# Side-chain swaps in a minibinder against a TetR-like domain

The target was a TetR-like C-terminal domain-containing protein from Bacillota.

Target sequence: MNVVNYVKQNSYFLNCIYDSVDRDELKRFFYKYFIGITEKIINECADDSNVNLTNDFKYFLCNFYTEALTGMLIDLFQNPDKYNQNTMFGYFSIILKSSLPDVIQAQQK

Starting binder sequence: NLSRETRIYIHLYYAIYFAIQTNAEYAIASGDEKLKERVKKLAKALLEHVEEQYKEEPSEETKELIEDLKKVIKELN

The predicted pose of the binder on its target:
Amino acid sequence: MNVVNYVKQNSYFLNCIYDSVDRDELKRFFYKYFIGITEKIINECADDSNVNLTNDFKYFLCNFYTEALTGMLIDLFQNPDKYNQNTMFGYFSIILKSSLPDVIQAQQK
Amino acid sequence: NLSRETRIYIHLYYAIYFAIQTNAEYAIASGDEKLKERVKKLAKALLEHVEEQYKEEPSEETKELIEDLKKVIKELN
Repeated sequence: MNVVNYVKQNSYFLNCIYDSVDRDELKRFFYKYFIGITEKIINECADDSNVNLTNDFKYFLCNFYTEALTGMLIDLFQNPDKYNQNTMFGYFSIILKSSLPDVIQAQQK
Repeated sequence: NLSRETRIYIHLYYAIYFAIQTNAEYAIASGDEKLKERVKKLAKALLEHVEEQYKEEPSEETKELIEDLKKVIKELN
């Protein structure tokens, strides 16, 4: 399902969330979408490294990165003066690109 | 055929684009001009990153995302 269609299908719910300033529901909405993306990143990284992650570690990593991504993106829109927008996207990419392969390898016995 | 680094960038770009599109839909529906300008600024920043990545390693995914970002920026004008 593409992004535009997914967002439009939830527009009534999203309008309610934003109108009521319900941060917990907004977090849950983004988390639900982002968990799939982070799982895909982690799976592809493990495959490239020929590492089989334990289910427990994979669950932890997926939730760890999804919490970070969700919180930072919501905060970016709600507190834009807190961040340098031109560099923030690059910093998150650096963290994933440079650290995730090492974290996955470190699980390997 | 895409490098691991480029695949990670593409996934992250789509997560950020999802957040942009979500906020854009609300900003347009509500007429919130301050949010429109915030979302547009972020969309332009992401577009710059995606265009640079496209130059380094072209892909259909980044090409499509460039077009999607240009579209949402236009809708926010």

All structures and binding effects described here were predicted by computation, not measured.

## Trial 1: Y26K

Binder Y26, on helix 1, lay against target N15 and Y18 and hydrogen-bonded to D19. The swap was predicted to be strongly deleterious, and the starting design remained the current lead. No reliable complex emerged. Lysine might have paired with D19, but probably could not replace the ring's broad packing surface.

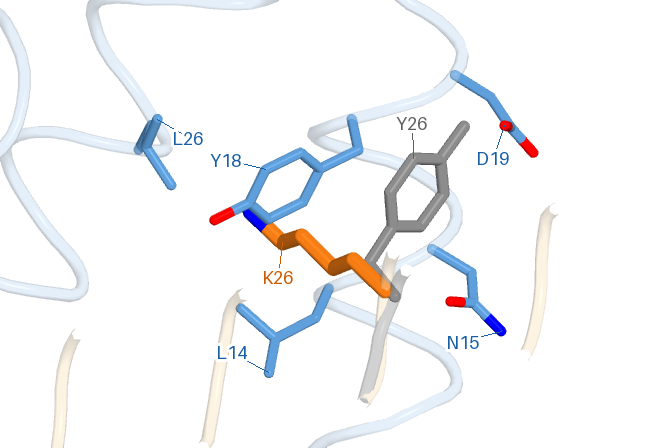
Y26K laid onto the earlier pose near target N15, Y18 and D19, with the old side chain gray, the new orange and target residues blue. In every panel, a dashed line is a polar contact in that particular model; some don't hold up in repeat predictions, and the text doesn't count them.

## Trial 2: A15M/T22V

On binder helix 1, A15 touched target F34 and I37, while T22 met L14, Y18 and F30. The pair came out ahead in the prediction and became the current lead. M15 additionally reached target L69, and V22 added V7. Greater reach and a methyl in place of a hydroxyl plausibly suited these nonpolar surroundings, though neither swap was tested alone.

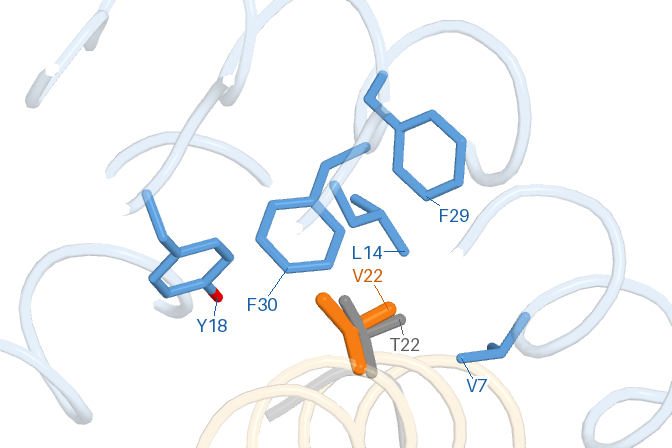
T22V among target V7, L14, Y18 and F30.

## Trial 3: M15S

Binder M15 contacted target F34, I37 and L69. Serine was expected to reduce affinity and was not kept. It touched only F34, suggesting that a short, polar side chain left this hydrophobic pocket underfilled.

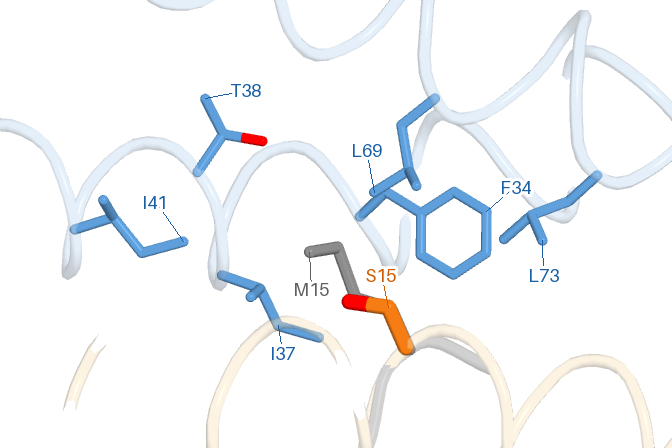
M15S beside target F34, I37 and L69.

## Trial 4: R4N/L12Y/R38D

Binder R4 formed a salt bridge with target D48, and L12 rested on F92 and S93. On binder helix 2, R38 touched target P80 and hydrogen-bonded to the F77 backbone. The variant fell far behind in the prediction and was dropped. Without a dependable pose, crowding by tyrosine and loss of the arginine interactions remained only possible causes.

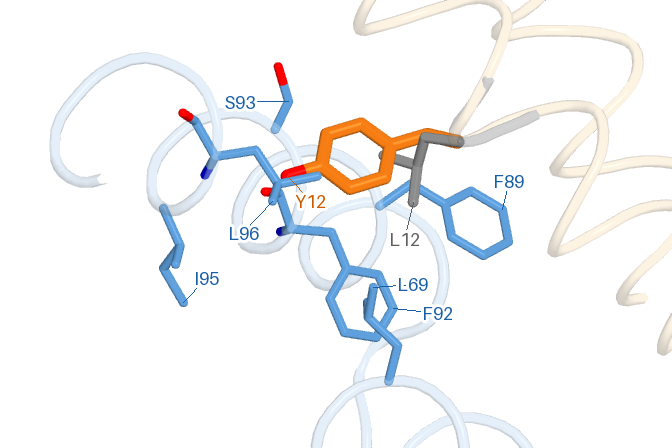
L12Y laid onto the earlier pose near target F89, F92, S93 and L96.

## Trial 5: F18M/Q21F/Y26H

Binder F18 nestled among target V3, Y6, V7, F29, F30, Y33 and F34. Binder Q21 touched target V3, V4 and V7, while Y26 met N15, Y18 and D19. These swaps were expected to reduce affinity sharply and were rejected. M18 gained target I37 but lost Y6, V7, F29 and F30; F21 lost V3; and H26 hydrogen-bonded to N15 instead of D19. Poorer filling of the aromatic pocket probably contributed.

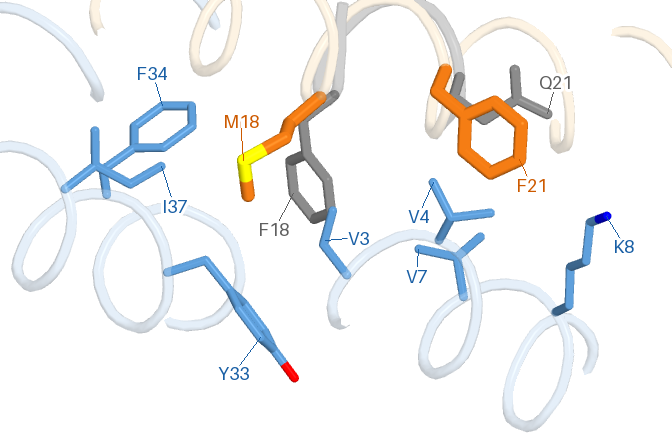
F18M and Q21F near target V3, V7, Y33 and F34.

## Trial 6: M15Q/I20L/A45Q

Binder M15 occupied the target's F34, I37 and L69 pocket, I20 touched F77, and A45 on helix 2 grazed Q85, N86 and F89. The combination was predicted to be neutral, leaving the lead unchanged. Q15 kept the pocket contacts and hydrogen-bonded to target T38 and the F34 backbone. L20 retained target F77, and Q45 hydrogen-bonded to N86. Glutamine's similar length and satisfied amide may have let it stand in for methionine.

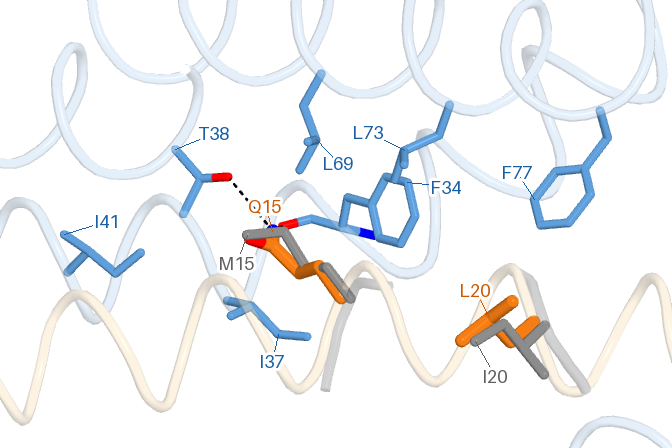
M15Q and I20L near target F34, T38, L69 and F77.

## Trial 7: Q21M

Binder Q21 lay across target V3, V4 and V7. Methionine came out about level in the prediction and was not adopted. It touched only V3, so the other contacts apparently mattered little or were offset by its greater hydrophobicity.

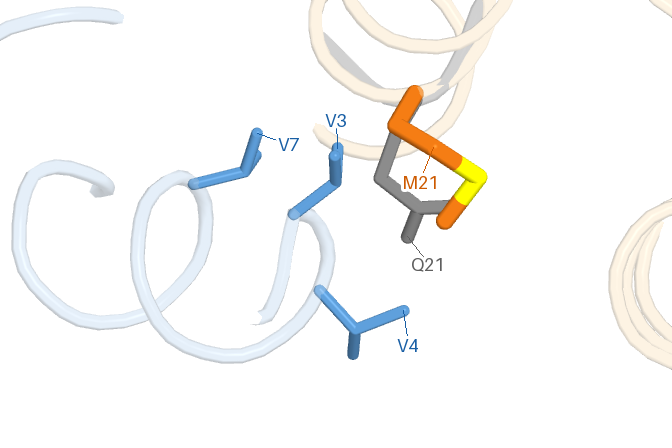
Q21M beside target V3, V4 and V7.

## Trial 8: M15E/I20Y/H49P

Binder M15 reached target F34, I37 and L69, and I20 met F77. On binder helix 2, H49 touched target F89 and hydrogen-bonded to the N86 backbone. The prediction placed this variant far behind, and it was discarded. No trustworthy pose resulted. A buried carboxylate, a bulkier ring or a helix-breaking proline could each have been responsible.

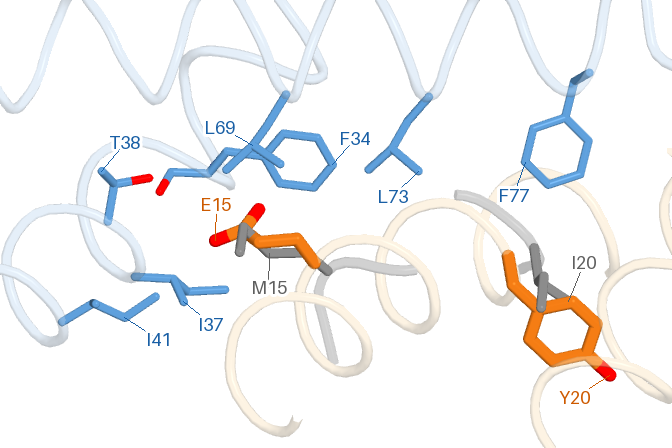
M15E and I20Y laid onto the earlier pose near target F34, L69 and F77.

## Trial 9: R4Y/E5Q/I20N

Binder R4 paired with target D48, E5 touched K97, and I20 rested on F77. A large loss of affinity was expected, so the lead stood. Y4 traded the salt bridge for contacts with target C45, P101 and the L96 backbone, while Q5 retained K97. N20 scarcely reached target F77, and binder V39 lost it. Weaker coverage of that ring may have contributed.

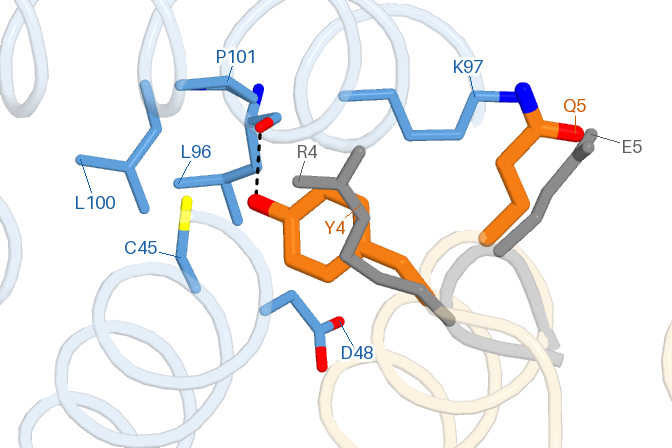
R4Y and E5Q near target C45, D48, K97 and P101.

## Trial 10: E5D/F18M

Binder E5 touched target K97, and F18 filled the aromatic pocket. The pair was predicted to be strongly deleterious and was set aside. D5 gained a salt bridge to target K97, but binder R4 lost its bridge to D48, and M18 retained only V3 and Y33. A flexible thioether seemed a poor substitute for a flat ring, although its effect was not isolated.

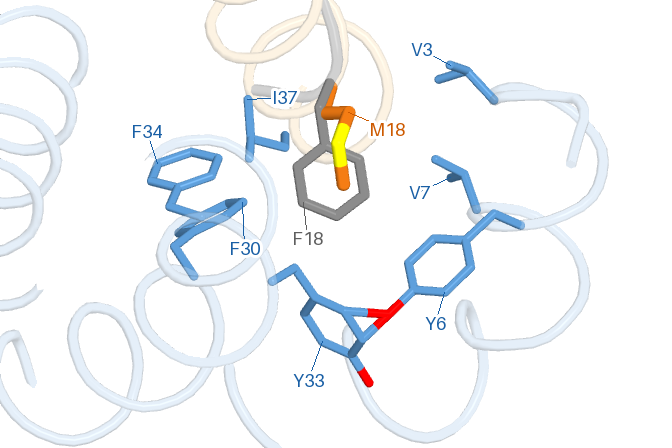
F18M amid target V3, F30, Y33 and F34.

## Trial 11: R4K/V22E

Binder R4 bridged to target D48, while V22 sat among V7, L14, Y18 and F30. This variant came out far behind in the prediction and went no further. Its placement was uncertain. Since lysine preserved the positive charge, forcing glutamate into a nonpolar site was the likelier problem.

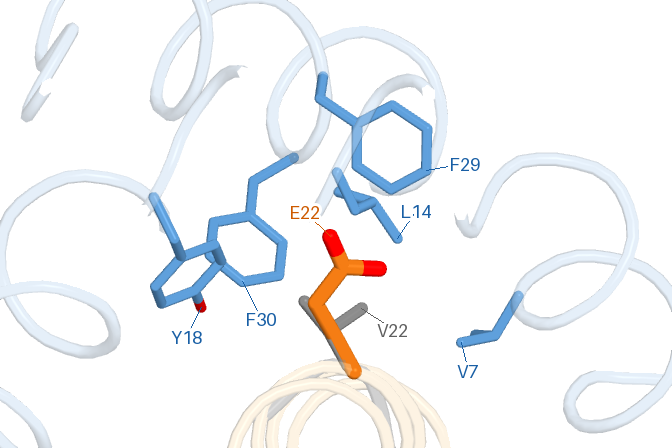
V22E laid onto the earlier pose near target V7, L14, Y18 and F30.

## Trial 12: F18Y/L42A/L46Y

Binder F18 occupied the aromatic pocket. On binder helix 2, L42 touched target L76, F77 and Q85, and L46 had contacted F89. The swaps were expected to reduce affinity greatly and were not retained. No convincing complex formed, leaving a buried hydroxyl, lost packing and excess bulk as possible explanations.

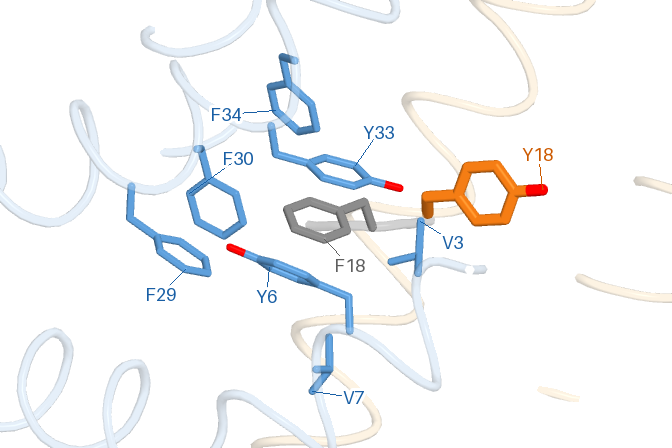
F18Y near target Y6, F29, F30, Y33 and F34.

## Trial 13: F18L/V39G/A45S

Binder F18 sat in the aromatic pocket, V39 touched target F77, and A45 skimmed Q85, N86 and F89. Predicted to be highly deleterious, the set was abandoned. S45 met target N86 and F89, but L18 retained only V3 and G39 made no stable contact. Lost hydrophobic packing was a likely cause, and glycine may also have loosened helix 2.

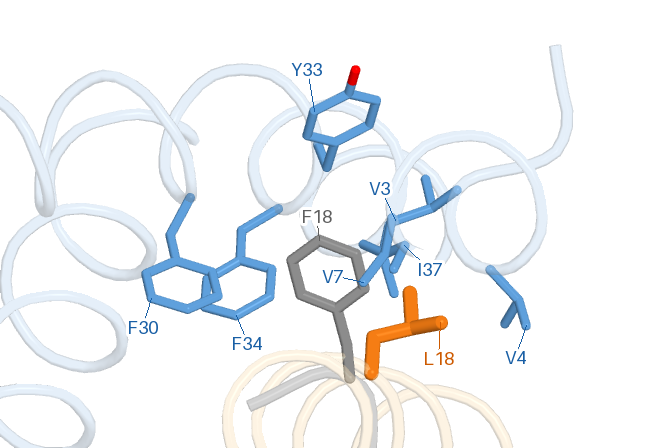
F18L near target V3, F30, Y33 and F34.

## Trial 14: Y14L

Binder Y14, on helix 1, only brushed target V3. Leucine was predicted to be neutral, and tyrosine stayed. L14 touched target I37 instead, apparently exchanging one peripheral contact for another.

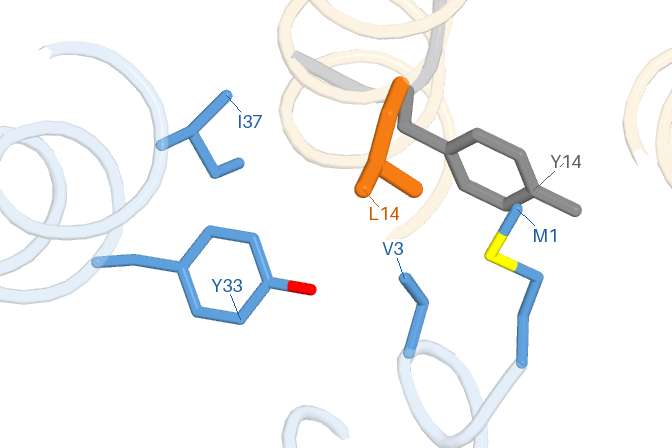
Y14L near target V3, Y33 and I37.

## Trial 15: Y9N

Binder Y9, on helix 1, lay against target S93 and hydrogen-bonded to both S93 and K97. Asparagine was expected to enhance affinity, and this variant became the current lead. N9 kept only the S93 hydrogen bond, and binder R4 lost its salt bridge to target D48. A compact amide may have fitted this polar spot better, but the contacts did not explain the gain.

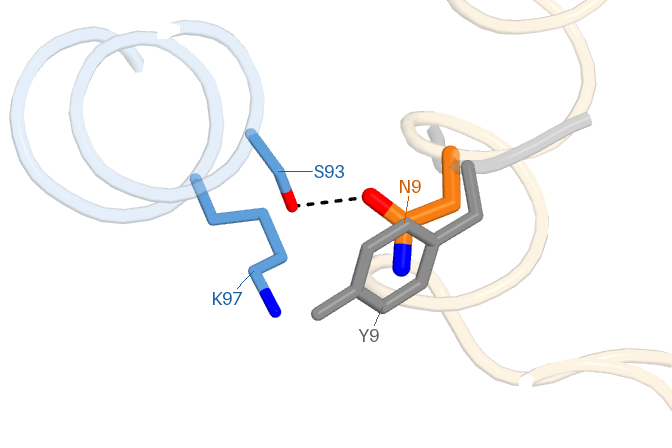
Y9N beside target S93 and K97.

## Trial 16: H11L/M15V/H49M

Binder H11 touched target I37, K40 and I41 and hydrogen-bonded to E44. Binder M15 reached target F34, I37 and L69, while H49 met F89 and hydrogen-bonded to N86. The variant finished far behind in the prediction and was rejected. Both histidine replacements kept their packing but lost the hydrogen bonds, and V15 fell short of target L69. Any of these losses could have mattered.

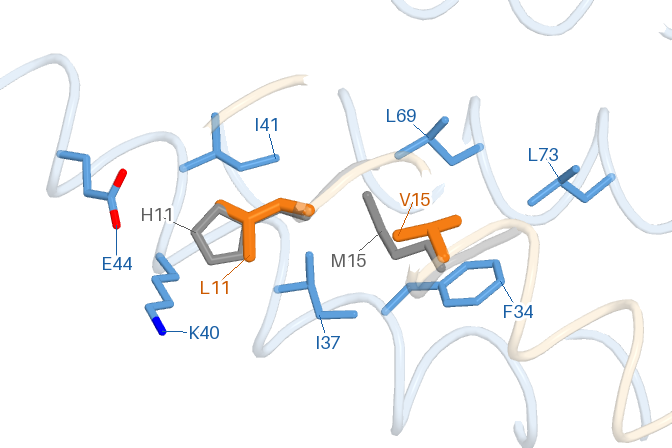
H11L and M15V near target I37, K40, E44 and L69.

## Trial 17: Y17R/R38T/L42K

Binder Y17 touched target V3, R38 engaged P80 and the F77 backbone, and L42 lay against L76, F77 and Q85. Together the swaps were predicted to be beneficial, giving a new current lead. R17 retained target V3, while T38 only grazed F77. K42 preserved leucine's contacts and added a hydrogen bond to target Q85 involving the backbone. Binder N9 and L12 also gained target F89. Lysine's nonpolar stem and polar tip plausibly suited this mixed surface, but no single swap could be credited.

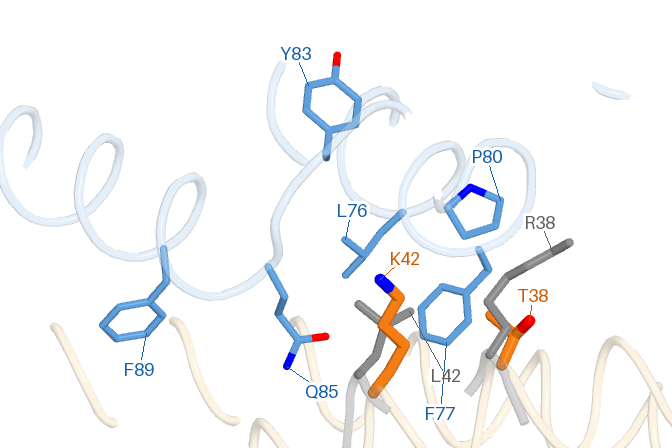
L42K and R38T near target L76, F77, P80 and Q85.

## Trial 18: T38I

Binder T38 made only glancing contact with target F77. Isoleucine was expected to leave affinity about unchanged and was not carried forward. It packed against F77, suggesting that extra nonpolar contact here added little.

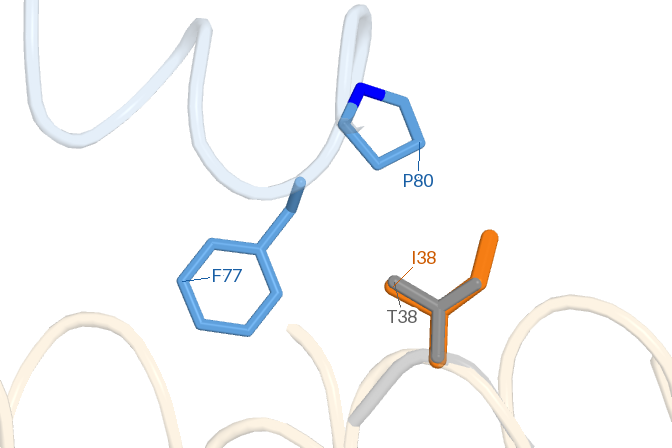
T38I beside target F77 and P80.

## The final design and the target's preferences

The best design, from trial 17, carried Y9N/A15M/Y17R/T22V/R38T/L42K and came out far ahead of the start in the prediction.

Final binder sequence: NLSRETRINIHLYYMIRFAIQVNAEYAIASGDEKLKETVKKKAKALLEHVEEQYKEEPSEETKELIEDLKKVIKELN

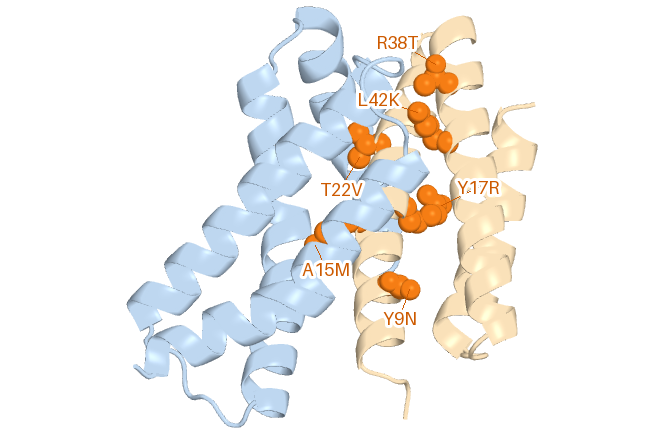
The final complex, with the target pale blue, the binder pale orange and side chains differing from the start as orange spheres.

The predictions favored a hydrophobic core presented by binder helix 1: phenylalanine at 18 in the target's aromatic pocket, a long uncharged side chain at 15 reaching target L69, and valine at 22 against target L14, Y18 and F30. Every variant replacing binder F18 fell far behind, though all carried other swaps.

Around that core, they favored binder Y26 beside target Y18 and D19, N9 beside S93, and H11 hydrogen-bonded to E44. Binder I20, V39 and K42 covered target F77, with K42 arriving alongside R17 and T38. Binder positions 14, 21 and 38 tolerated the single swaps tried.

The predictions argued against serine at binder position 15 and lysine at 26. Less directly, they discouraged acidic residues at 15 or 22, and glycine or proline within helix 2.